# Side-chain replacements in a minibinder against the YcgL domain-containing protein VC_1957

The binder covered a largely nonpolar surface of the YcgL domain-containing protein VC_1957, formed by a short helix, a strand and a proline-rich loop, with charged side chains at its margins.

Target sequence: MLCSIYKSPKKEGTYLYIPKRDDFSQVPDTLKQMFGKPIFVMLVNLEQRRLAQVNVEKVKQSMQEQGFFLQLPPPPENLLEQHKERKARQTP

Starting binder, 68 residues: SNLAKMTRILKMIQKIFAEHFTPRKRRIMEREGRIYLRRIRKNRSPKKRMQILIEFFEAMMALLMAPN

The predicted pose of the binder on its target:
Amino acid sequence: MLCSIYKSPKKEGTYLYIPKRDDFSQVPDTLKQMFGKPIFVMLVNLEQRRLAQVNVEKVKQSMQEQGFFLQLPPPPENLLEQHKERKARQTP
Amino acid sequence: SNLAKMTRILKMIQKIFAEHFTPRKRRIMEREGRIYLRRIRKNRSPKKRMQILIEFFEAMMALLMAPN
Repeated sequence: MLCSIYKSPKKEGTYLYIPKRDDFSQVPDTLKQMFGKPIFVMLVNLEQRRLAQVNVEKVKQSMQEQGFFLQLPPPPENLLEQHKERKARQTP
Repeated sequence: SNLAKMTRILKMIQKIFAEHFTPRKRRIMEREGRIYLRRIRKNRSPKKRMQILIEFFEAMMALLMAPN
């Protein structure tokens, strides 16, 4: 499944996934107004790419059921925990 | 109807946020949802109802970013 990913200029860390580039017809007007003018980020093939911040199966389900997926920003969690995760990913 | 449409959008917003909320935040979201739906019922203007829904979404974003 291919999808186009857009960034919100109004809501930092908020992304919108749609199946067809520039086709926002399935997105409710309320969400469009909240999201602002979409900024194109990338086209991804969900079968070939893992997403760092989202569960791909939930993205596919939302795309099939609603015609879009809205990714929310991660909550401000334990900063020390996030720091440890970044160091753990680095090669010594 | 417009009310039915606005109610469906409010429920969709709740579904989007629910998986990101603790049980405490979910209880707050449900209470806020009832309050905002009451406001929508009182305001029959579709334009004002849409603004009330935008405010609800922004309140849920603030709740998401709040401490657990």

All structures and all changes in binding were computed, and none was checked by experiment.

In the starting model, binder helix 1 ran from target P28 and T30 to target L70 and L72. Binder helix 3 lay along the target helix spanning D29 to M34 and reached target prolines P73, P75 and P76. Each variant was made from, and compared with, the best design so far, termed the parent.

(1) The replacement E58D, in helix 3, was predicted to help binding. Both glutamate and aspartate formed a salt bridge with target K11. The shorter side chain may have held the charge in place with less flexibility, although the contacts alone did not explain the gain. E58D was carried forward.

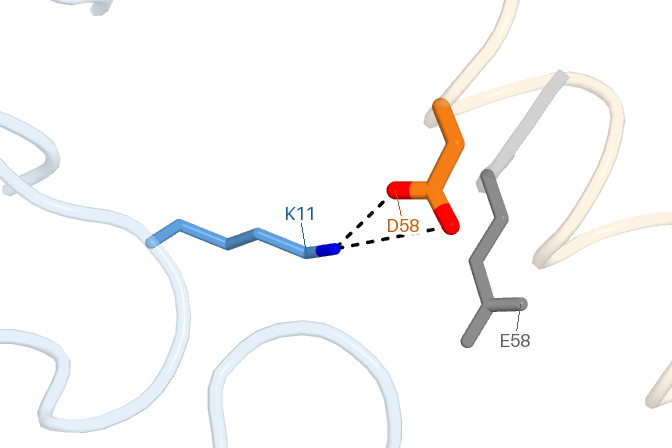
Binder replacement E58D beside target K11, with the old side chain in gray, the new one in orange and the target in blue. Dashes in these pictures mark polar contacts in a single prediction; the description keeps to bonds found in a majority of the models.

(2) Modelled binding strength for the L53V variant was higher than for the parent. Both side chains rested against target T30 from helix 3. Binder I13 gained contact with target L31 and binder I54 with target M34, while binder F57 left target L31 and binder K15 lost its salt bridge to target E65. The smaller valine may have let the helices settle differently. This variant became the parent.

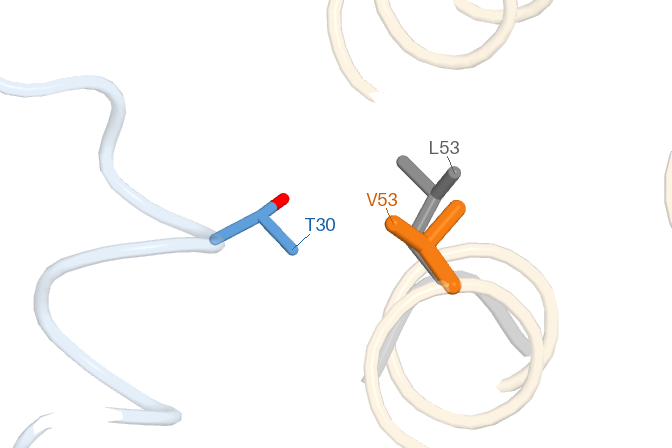
Binder replacement L53V beside target T30.

(3) I54R was a large predicted regression from the parent. Isoleucine in helix 3 had packed against target Q33 and M34. Arginine instead made a hydrogen bond to Q33, and binder M50 lost contact with target T30. The polar bond apparently did not compensate for the nonpolar packing given up.

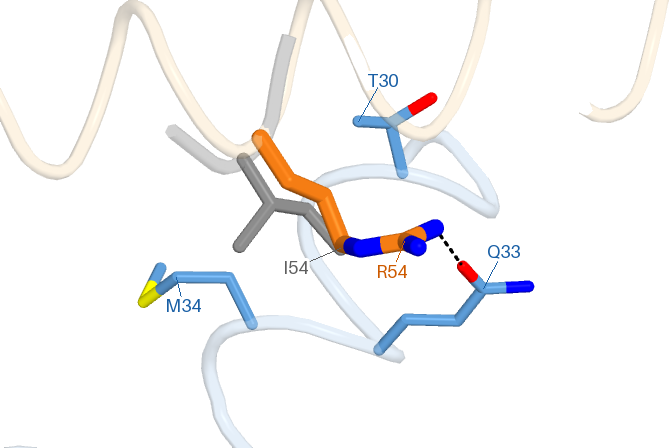
Binder replacement I54R with target T30, Q33 and M34.

(4) In simulations, the variant combining I9T and F17Q bound far less favorably than the parent. In helix 1, I9 had covered target P28 and T30, and F17 had covered target L72. The variant could not be placed reliably on the target, so its contacts were unknown. Both replacements reduced nonpolar surface, but their effects could not be separated.

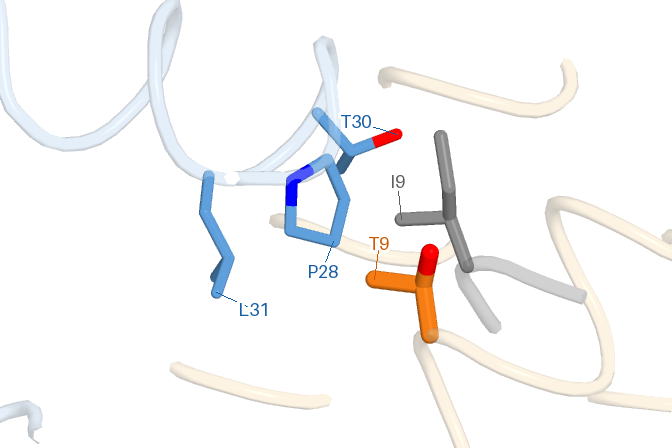
Binder replacement I9T with target P28, T30 and L31.

(5) The H20I variant's affinity was estimated to be lower than the parent's. Histidine in helix 1 had lain against target L72, whereas isoleucine met target P75. Binder L64 also shifted from target L72 to P73, and binder M50 and I54 lost target Q33 and M34, respectively. Reduced coverage of L72 may have outweighed the added hydrophobicity.

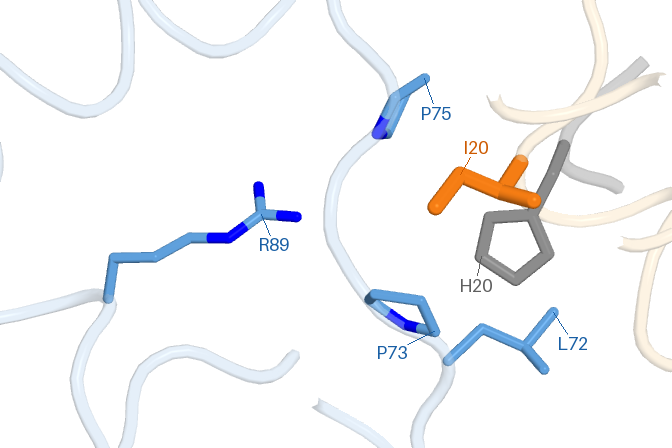
Binder replacement H20I with target L72, P73, P75 and R89.

(6) F57R was predicted to hurt binding severely. The phenylalanine, in the middle of helix 3, had contacted target M34 and L70. No dependable arrangement of the complex emerged with arginine, plausibly because a charge is costly to bury among such nonpolar side chains.

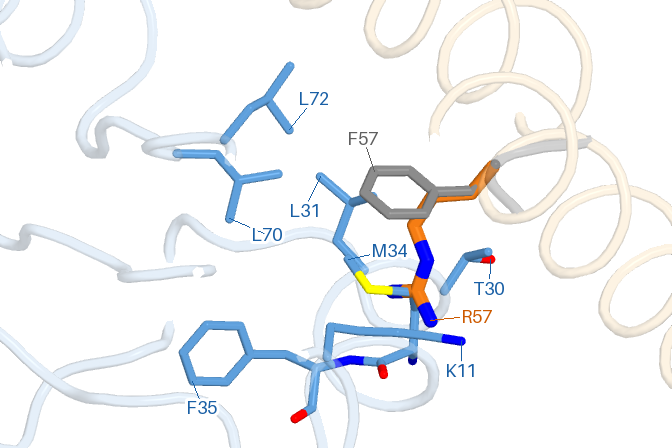
Binder replacement F57R, superimposed on the earlier design's pose, with target residues including L31, M34 and L70.

(7) Computed binding strength for the variant carrying E19D and N68L was far lower than for the parent. In helix 1, aspartate kept the salt bridge to target K58 but lost the packing that glutamate had made against it. At the binder's C terminus, N68 had grazed target E77, and leucine found no lasting partner. These small changes did not explain so large a loss or identify which replacement caused it.

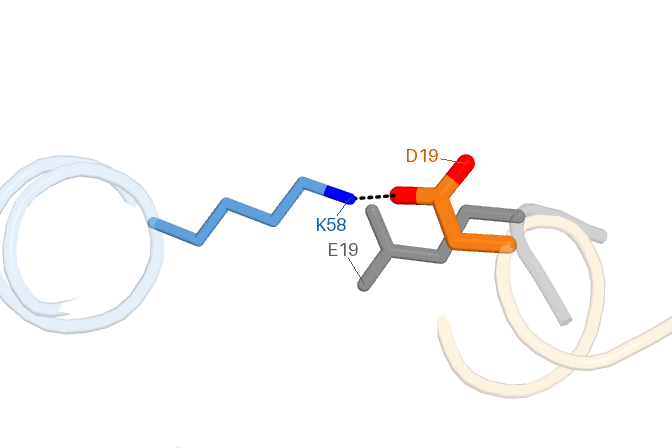
Binder replacement E19D beside target K58.

(8) In the simulated complex, the F57M variant bound much less favorably than the parent. Methionine retained target M34 and reached L31 but gave up L70. Binder I9 and I13 lost target T30 and L31, respectively, while binder L64 gained target P73. Since arginine had also fared badly, the site probably needed the broad, rigid ring as well as nonpolar character.

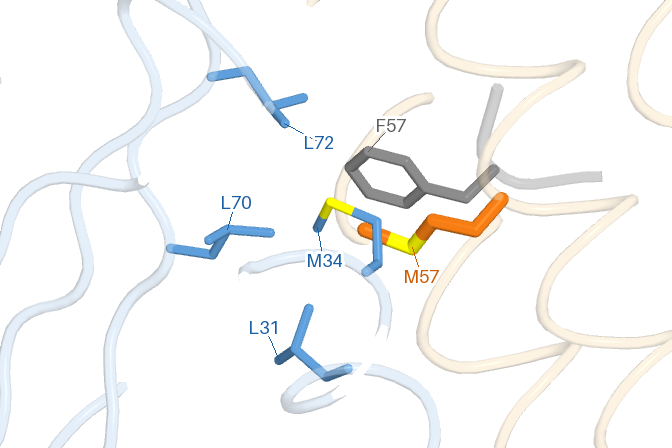
Binder replacement F57M with target L31, M34, L70 and L72.

(9) The affinity of the I16W variant was estimated to fall below the parent's. Isoleucine in helix 1 had contacted target L70 and L72, whereas tryptophan lay against target L31, F68 and L70. Binder F57 gained target K11, but binder M12, I13 and H20 lost target P28, L31 and L72, respectively. The bulky ring seemed to disturb packing along its own helix.

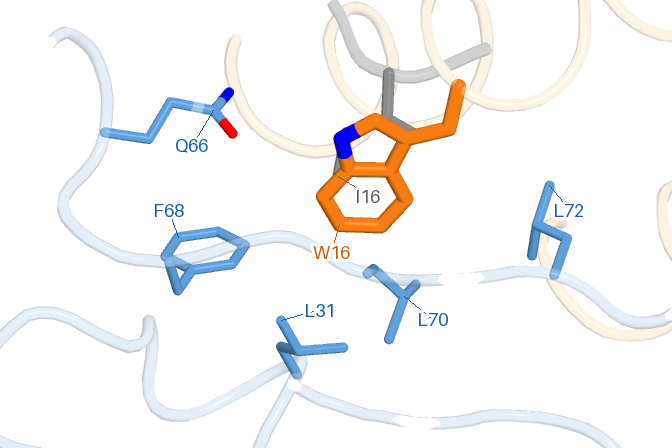
Binder replacement I16W with target L31, Q66, F68, L70 and L72.

(10) N68F, at the binder's C terminus, was predicted to weaken binding greatly. Asparagine had only brushed target E77, and phenylalanine made no persistent contact. Binder K15 regained its salt bridge to target E65, and binder M50 lost target Q33. The ring added nonpolar surface without a partner, but the contacts did not account for the size of the loss.

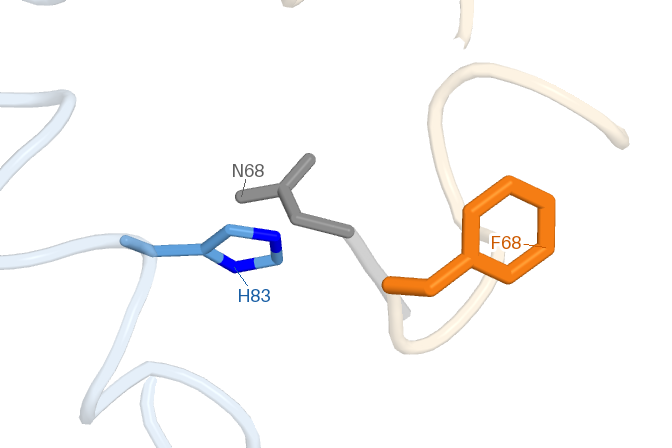
Binder replacement N68F near target H83, with the old binder superimposed on the new pose.

(11) Modelled binding strength for the V53R variant was far below the parent's. Arginine still lay against target T30 and added a hydrogen bond to it. However, binder I9, M12 and I13 lost target P28, F68 and L31, respectively. Together with valine's advantage over leucine, this suggested that a compact residue here helped helix 1 to seat.

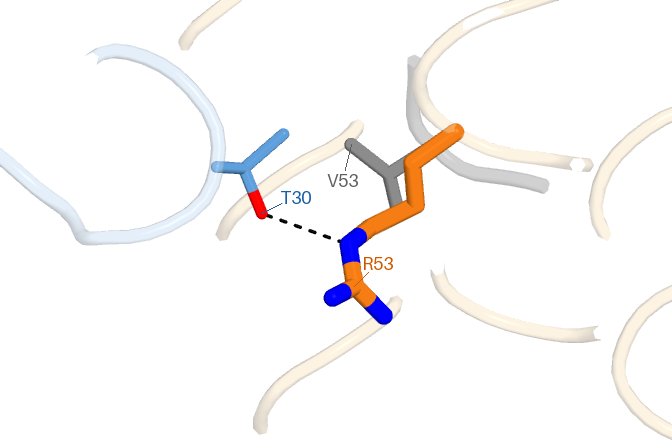
Binder replacement V53R beside target T30.

(12) D58E, which restored the starting residue, was a large computed step back from the parent. The salt bridge to target K11 dwindled to a marginal contact, binder I9 lost target T30, and binder F57 gained target L31. In this background, the longer side chain appeared poorly placed to pair with the lysine.

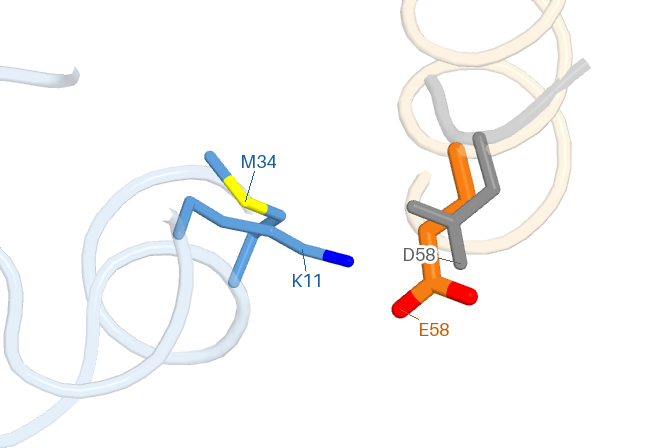
Binder replacement D58E with target K11 and M34.

(13) In simulations, the variant combining I9T and M50K bound about as favorably as the parent, which was retained. Threonine kept target T30 and exchanged P28 for L31. In helix 3, lysine only skimmed target D29, T30 and Q33, against which methionine had packed. Unless the two effects cancelled, both positions tolerated polar residues, which hinted that F17Q had been the more damaging part of variant 4.

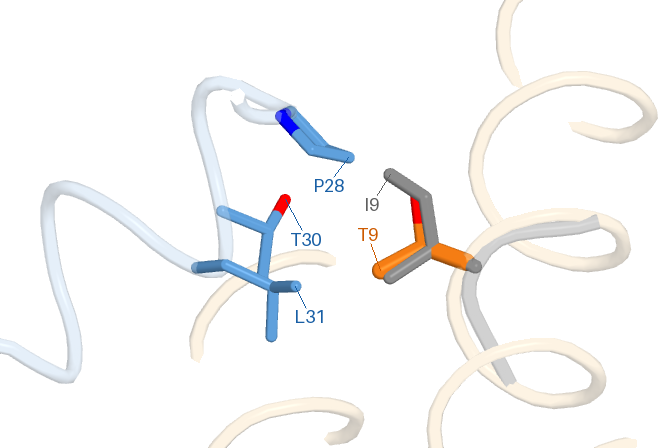
Binder replacement I9T with target P28, T30 and L31.

(14) The F21L variant's affinity was estimated to be close to the parent's. Neither side chain at this binder loop position made sustained contact with the target, consistent with a neutral exchange of nonpolar residues outside the interface. The replacement was not kept.

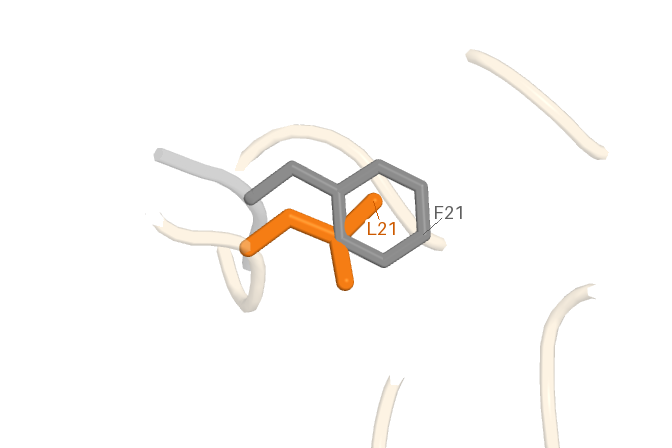
Binder replacement F21L, with no target residue near enough to be drawn.

(15) I9E and M12L, made together in helix 1, were predicted to help binding. Glutamate preserved the packing against target P28 and T30 and added hydrogen bonds to T30 and to the backbone of D29 and T30. A carboxylate suits the free backbone amides at the start of a helix, which may have offset the like charge of nearby D29. Leucine kept methionine's contacts with target P28 and F68 and added Q66. Binder K5 gained packing and a salt bridge with target D29, and binder M6 reached target T30, while binder I54 lost target M34. Neither replacement could be credited alone, and both were carried forward.

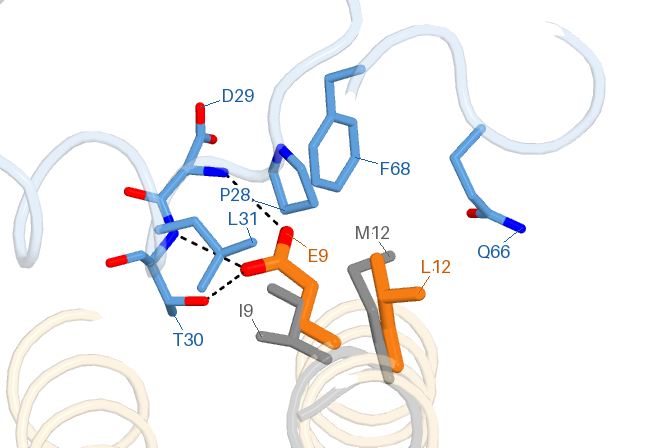
Binder replacements I9E and M12L with target P28, D29, T30, L31, Q66 and F68.

(16) Computed binding strength for the E19Q variant was about level with the new parent's. In that parent, binder E19 made only glancing contact with target K58, and glutamine did the same. With no salt bridge to lose, the charge was apparently dispensable. The parent was retained.

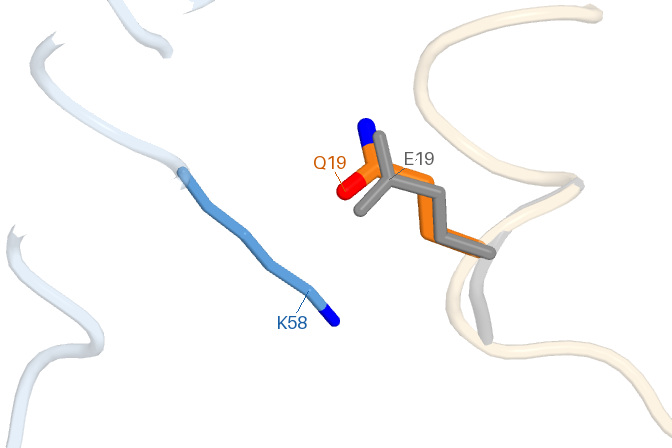
Binder replacement E19Q beside target K58.

(17) M50L brought essentially no predicted change from the parent and was not kept. Leucine maintained contact with target D29 and T30 but not Q33, and binder M6 and I13 lost target T30 and L31, respectively. As in variant 13, position 50 seemed to make few demands on its side chain.

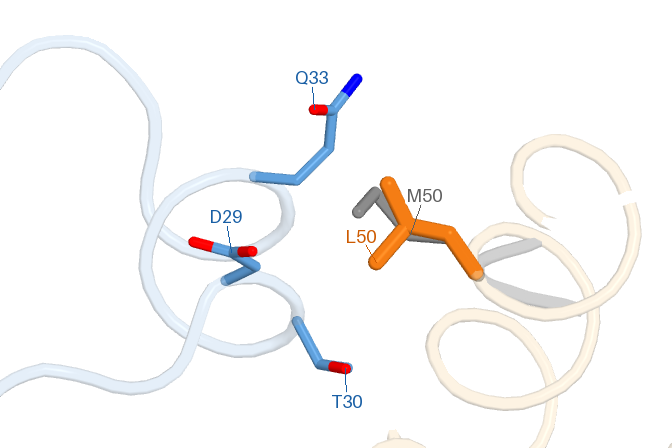
Binder replacement M50L with target D29, T30 and Q33.

(18) Simulated again on the current parent, D58E gave about equally favorable binding. This time glutamate preserved aspartate's salt bridge to target K11, although binder E9 and M50 lost packing against target T30 and Q33, respectively. The surviving bridge may explain the contrast with variant 12, but not aspartate's advantage in variant 1, where both residues formed it. D58 was retained.

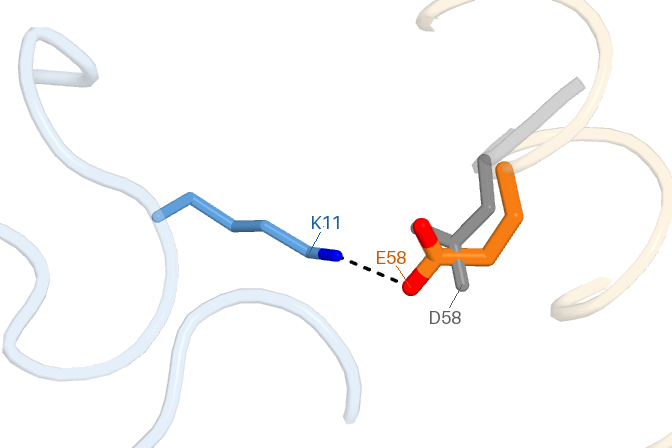
Binder replacement D58E beside target K11.

(19) The F17L variant's affinity was estimated to be far lower than the parent's. Phenylalanine had packed against target L72, which leucine scarcely reached. Binder I16 also lost L72 and binder I13 lost target L31, although binder M61 gained contact with L72. The aromatic ring probably supplied reach and surface that the smaller side chain could not.

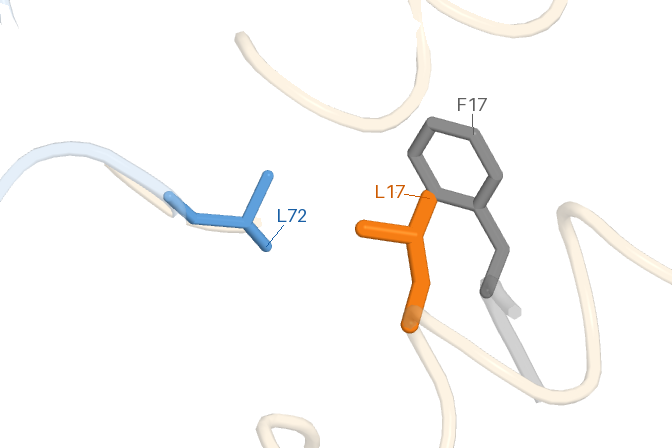
Binder replacement F17L beside target L72.

The best design overall was variant 15, which carried I9E, M12L, L53V and E58D and was predicted to bind far better than the starting design.

Final binder: SNLAKMTRELKLIQKIFAEHFTPRKRRIMEREGRIYLRRIRKNRSPKKRMQIVIEFFDAMMALLMAPN

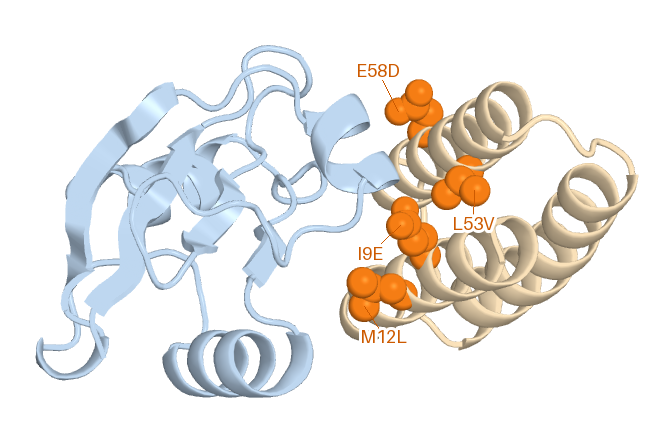
The whole final complex, with the target in pale blue, the binder in pale orange and side chains that differ from the start as orange spheres.

Taken together, the predictions favored a nonpolar center built on two binder phenylalanines: F57 against target L31, M34 and L70, and F17 against target L72. Even nonpolar substitutes fared much worse at these positions. Beside them, binder I16 was preferred to tryptophan and H20 to isoleucine, both preferred residues keeping target L72 covered. Along the target helix, the models favored a compact valine at binder position 53 and a nonpolar isoleucine at 54.

At the margins, the predictions favored an acid at binder position 58 facing target K11, with aspartate matching or surpassing glutamate in every background tried. They also favored binder E9 and L12 as a pair, with glutamate hydrogen bonding to the start of the target helix and leucine against target P28, Q66 and F68. Binder positions 21 and 50 appeared tolerant, and position 19 accepted glutamine. The models argued against arginine at binder positions 53, 54 and 57, added bulk at 16, removal of either central aromatic ring and, for reasons the contacts left unclear, phenylalanine at the binder's C terminus.